Client: The target is the protease inhibitor I42 family protein from Klebsiella pneumoniae: MSGNIGANPAANETTTVTGEVGKDVKLSLESNPTTGYGWMIKDLPDGLIFVSGGYEQSKDCPKGAVGCGGEEVLHFIGEKKGESTLKLIYGQSFNKSSWQEKEVKVVIK

The starting antibody Fv, numbered sequentially along each chain, is: VH: QVQLQQSGPELVRPGVSVKISCKGSGHSLYNAMLHWVRQSHVKSLEWIGVIILYFNLANYNQRFKGKATMTVDKSSSTAYLELARLTSEDSAIYYCSREDLKDDEAYNYWGQGTTLTVSS VL: DIMLTQSPLSLPVSLGDQASISCRSSQGLLDRDGNDILEWYLQKPGQSPKLLIYKGSKRYSGVPDRFSGSGSGTDFILKISRVEAEDLGVYYCFQDIISPYTFGGGTKLEIK

Consultant: Every structure and effect we discuss is a computed prediction, unconfirmed by experiment.

Client: Round one is VL R32L, in CDR-L1. The arginine lies against target S97 and Q100. What happens?

Consultant: Predicted affinity increases, making this the running best. Leucine keeps target Q100 and trades S97 for S98, while VH V50, I52 and L57 meet target F94. A compact, uncharged side chain may settle better here, despite a lost backbone hydrogen bond between VH K102 and target K42.

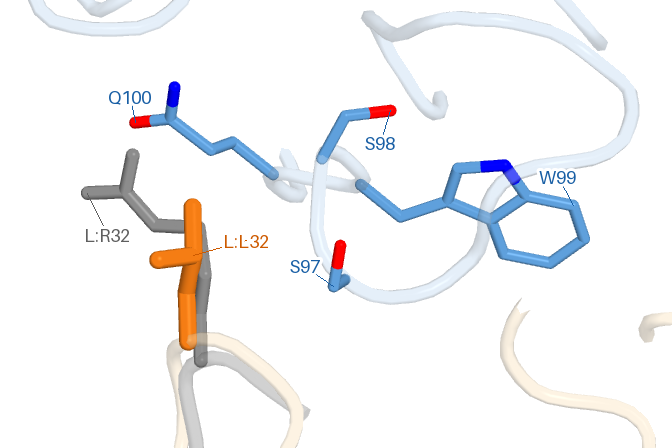
VL R32L near target S97, S98, W99 and Q100, with the old side chain gray, the new one orange and target residues blue. Only one of the repeated predictions is pictured each time, with dashes for its possible hydrogen bonds; some don't hold up in repeat predictions, and the text doesn't count them.

Client: What about VH L57F, where the CDR-H2 leucine touches target F94?

Consultant: It is predicted to bind far worse. The ring contacts target S93 instead, so it may be too bulky to sit against F94.

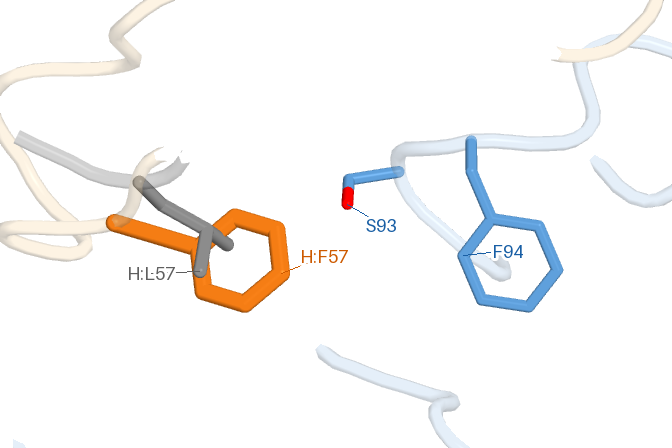
VH L57F beside target S93 and F94.

Client: VH Y30 in CDR-H1 rests on target I41 and L44. How does Y30F fare?

Consultant: Predicted affinity is about the same. Phenylalanine keeps both contacts and adds target F50, so the hydroxyl seems dispensable. Tyrosine stays.

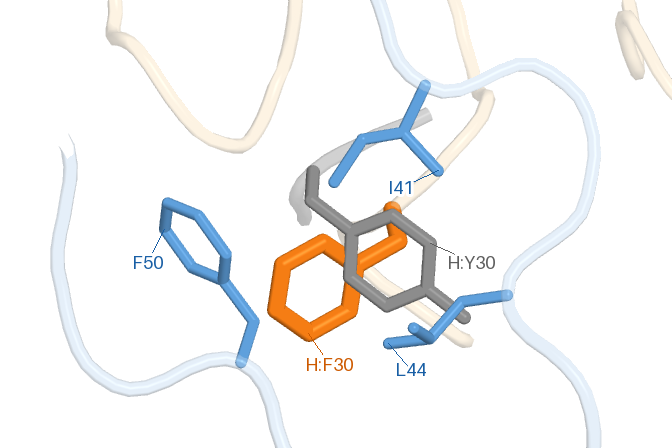
VH Y30F with target I41, L44 and F50.

Client: And VL Y101F? That CDR-L3 tyrosine hydrogen-bonds to the backbone of target F94.

Consultant: The predicted effect is strongly negative. Without the hydroxyl, the bond disappears and the ring only grazes F94. That bond probably helps position the target loop.

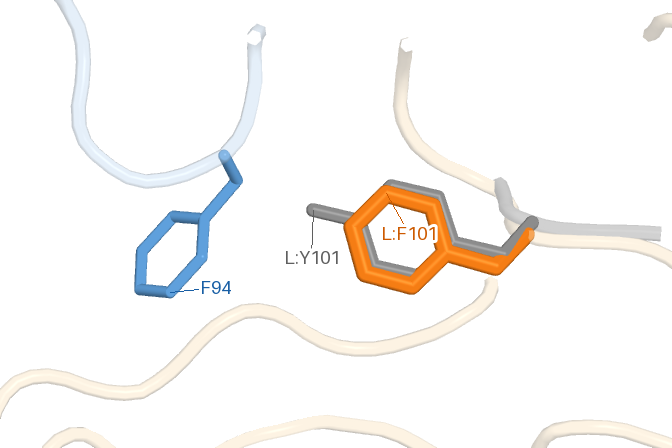
VL Y101F next to target F94.

Client: Next is VL I97Y. Isoleucine contacts target K96 and S97, with a backbone hydrogen bond to K96.

Consultant: It underperforms in silico. Tyrosine adds a backbone bond to target S97 but stops packing against K96, and VH L101 and K102 lose contact with target K42 and D43. The lost packing may outweigh the new hydrogen bonding.

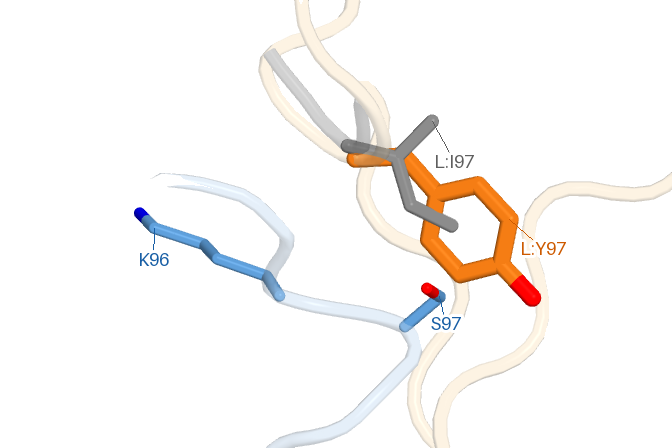
VL I97Y with target K96 and S97.

Client: VH N59 in CDR-H2 touches target F94. What does N59Y do?

Consultant: It is predicted to weaken binding. Tyrosine still reaches target F94, but VH V50, I52 and L57 all lose it. The replacement apparently disturbs the way its neighbors enclose that ring.

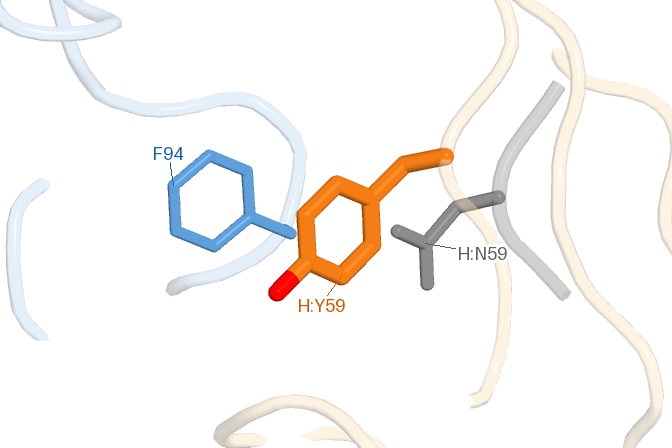
VH N59Y beside target F94.

Client: How about VH Y54L, where the CDR-H2 tyrosine leans on target F50?

Consultant: It outperforms in silico and becomes the running best. Leucine contacts target I41 and F50, VH F55 now does too, and VH Y30 hydrogen-bonds to the F50 backbone. The smaller side chain probably lets the loop nestle against these hydrophobic strand residues, although VH M33 and L57 loosen from target W99 and F94, respectively.

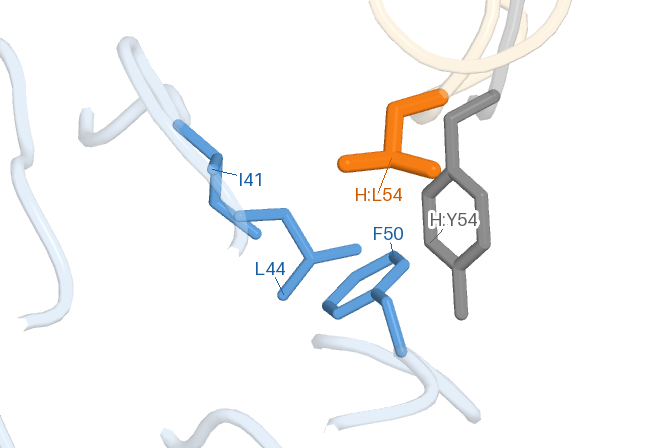
VH Y54L with target I41, L44 and F50, the old binder superimposed on the new pose.

Client: VH Y30 now has that bond and touches target L44. What follows from Y30W?

Consultant: The predicted effect is neutral, although tryptophan makes no consistent contact with the target. As with phenylalanine, the position seems to contribute little. Tyrosine is retained.

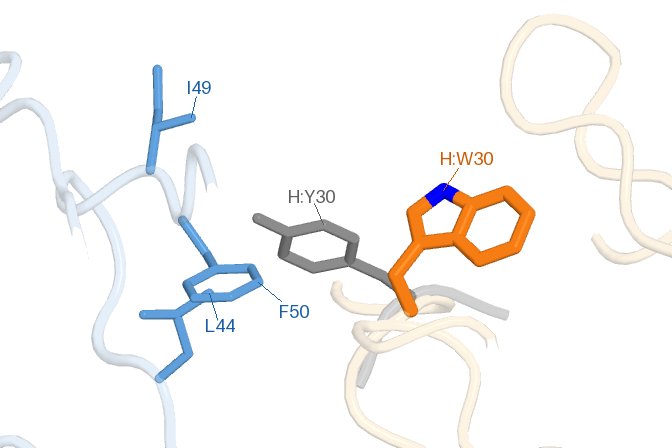
VH Y30W near target L44, I49 and F50.

Client: And VH N59L, with asparagine still against target F94?

Consultant: Predicted affinity decreases sharply. Leucine touches target F94, but VH V50 and I52 again lose it, and VH Y30 loses its hydrogen bond. Both replacements suggest that small, polar asparagine best preserves the packing around F94.

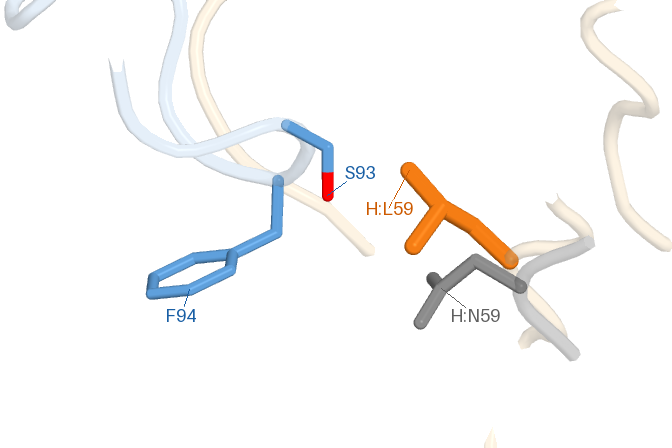
VH N59L with target S93 and F94.

Client: VL L30 only brushes target S97. Does L30Q matter?

Consultant: Predicted binding is essentially unchanged, so leucine stays. Glutamine is just as distant, probably too peripheral for its polarity to count.

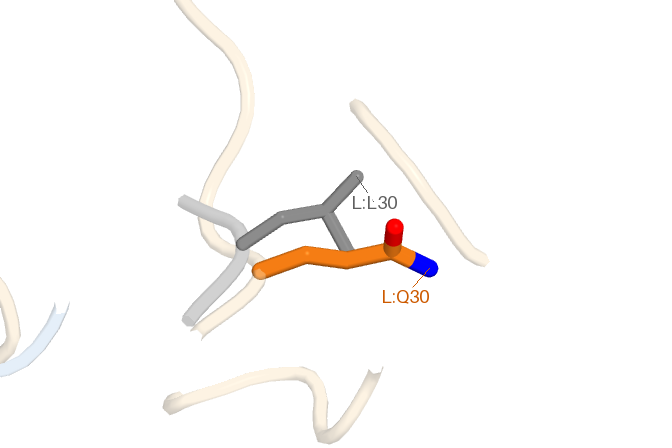
VL L30Q, with no target residue near enough to draw.

Client: What of VL S99T? Serine's backbone hydrogen-bonds to that of target F94.

Consultant: It performs about equally in silico and is not kept. Threonine preserves the bond and adds packing against F94, but VL Y101 loses its own bond there. Gain and loss may cancel.

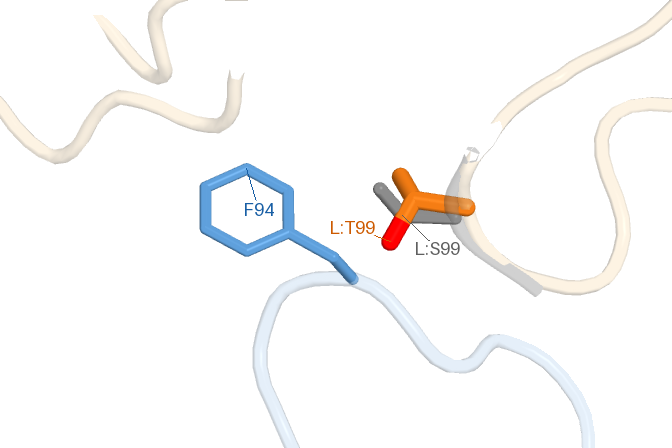
VL S99T beside target F94.

Client: In CDR-H3, VH L101 contacts target K42 and W99. How does L101M do?

Consultant: It is predicted to strengthen binding and becomes the running best. Methionine keeps both contacts. VH K102 gains a salt bridge to target D43, VH N31 a hydrogen bond to the target I41 backbone, and VH F55 a contact with target W39. The flexible, unbranched side chain may let its surroundings fit more closely.

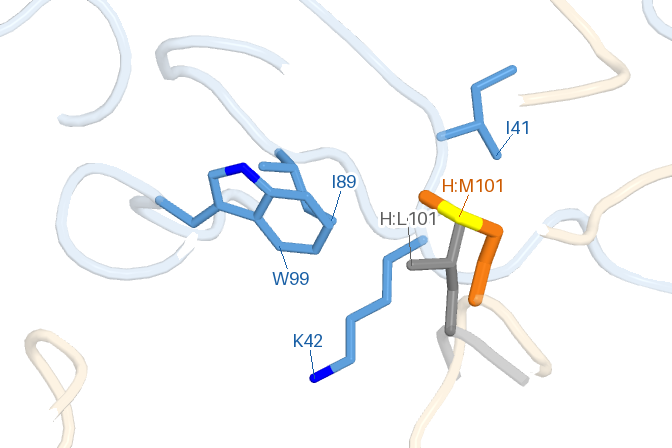
VH L101M among target I41, K42, I89 and W99.

Client: VL D33 sits near target E101, both negatively charged. What about D33K?

Consultant: Predicted affinity hardly moves, so aspartate remains. Lysine forms a salt bridge with target E101 but also approaches target K42, perhaps exchanging one repulsion for another.

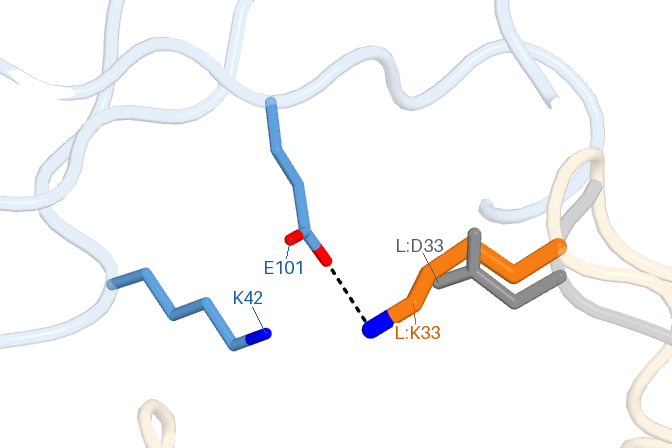
VL D33K with target K42 and E101.

Client: VH D104 has no persistent target contact in the running best. And D104L?

Consultant: The predicted effect is neutral, and it is not adopted. Leucine merely skims target K96, while VH D103 loses its salt bridge to target K42. That bridge may be worth little.

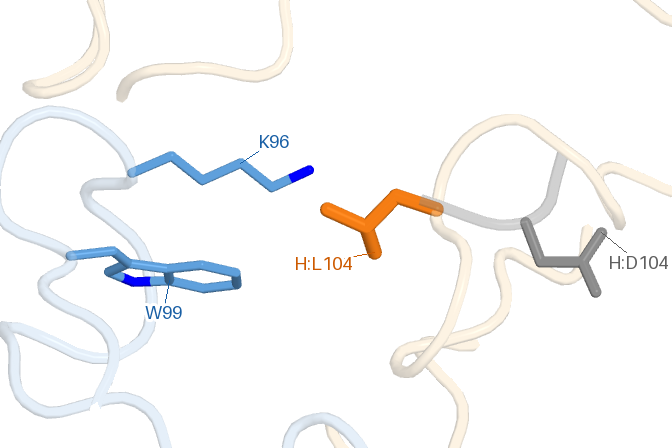
VH D104L near target K96 and W99, the old binder superimposed on the new pose.

Client: VH M33 lightly touches target K96 and W99. What does M33L bring?

Consultant: It is predicted to bind worse. Leucine retains only a faint contact with target K96, and VH V50, VH I52 and VL Y101 lose their interactions with target F94. Methionine may support that site indirectly.

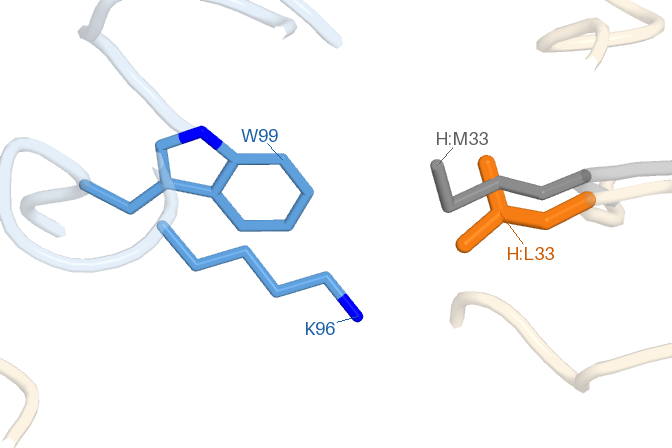
VH M33L with target K96 and W99.

Client: And VH A58T, where alanine just grazes target F94?

Consultant: Predicted binding stays level, so alanine is kept. Threonine is equally marginal, and VH L57 regains target F94 without evident benefit.

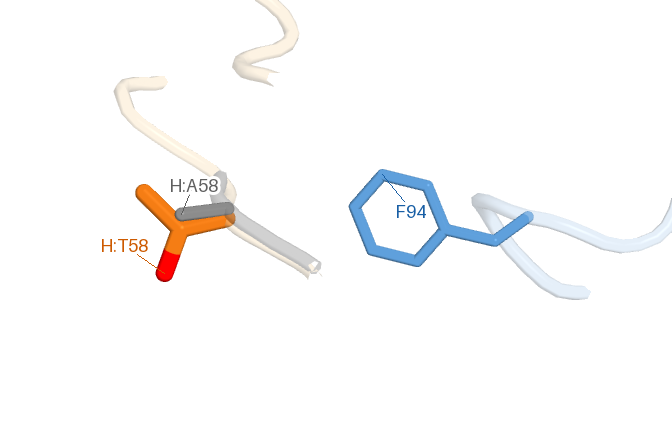
VH A58T near target F94.

Client: Which design comes out best overall?

Consultant: The one with VL R32L and VH Y54L+L101M. It is predicted to bind far better than the start, with a confidently modelled interface.

Its sequence is: VH: QVQLQQSGPELVRPGVSVKISCKGSGHSLYNAMLHWVRQSHVKSLEWIGVIILLFNLANYNQRFKGKATMTVDKSSSTAYLELARLTSEDSAIYYCSREDMKDDEAYNYWGQGTTLTVSS VL: DIMLTQSPLSLPVSLGDQASISCRSSQGLLDLDGNDILEWYLQKPGQSPKLLIYKGSKRYSGVPDRFSGSGSGTDFILKISRVEAEDLGVYYCFQDIISPYTFGGGTKLEIK

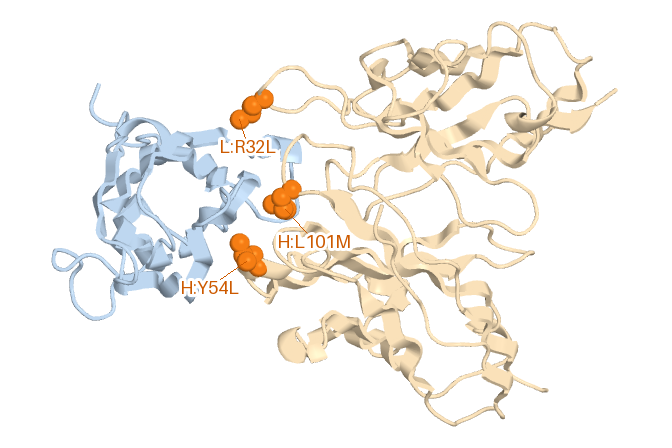
The final complex, with the target pale blue, the binder pale orange and side chains that differ from the start as orange spheres.

Client: So what does this target want from a binder?

Consultant: The predictions favor a close fit around target F94, provided by aliphatic VH V50 and I52, polar VH N59 and the hydroxyl of VL Y101, with VH M33 and L57 left intact. Nearby, target K96 pairs with acidic VH E99 and VL D96, though neither was varied, and packs against VL I97.

They also favor moderately sized hydrophobic side chains: VH L54 beside F55 on target I41 and F50, VH M101 against target K42 and W99, and VL L32 at target Q100. Reversing the charge at VL D33 or changing peripheral positions brings no predicted gain. What they disfavor is a large ring at VH 57 or VL 97, tyrosine or leucine at VH 59, and most mutations that loosen the hold on target F94.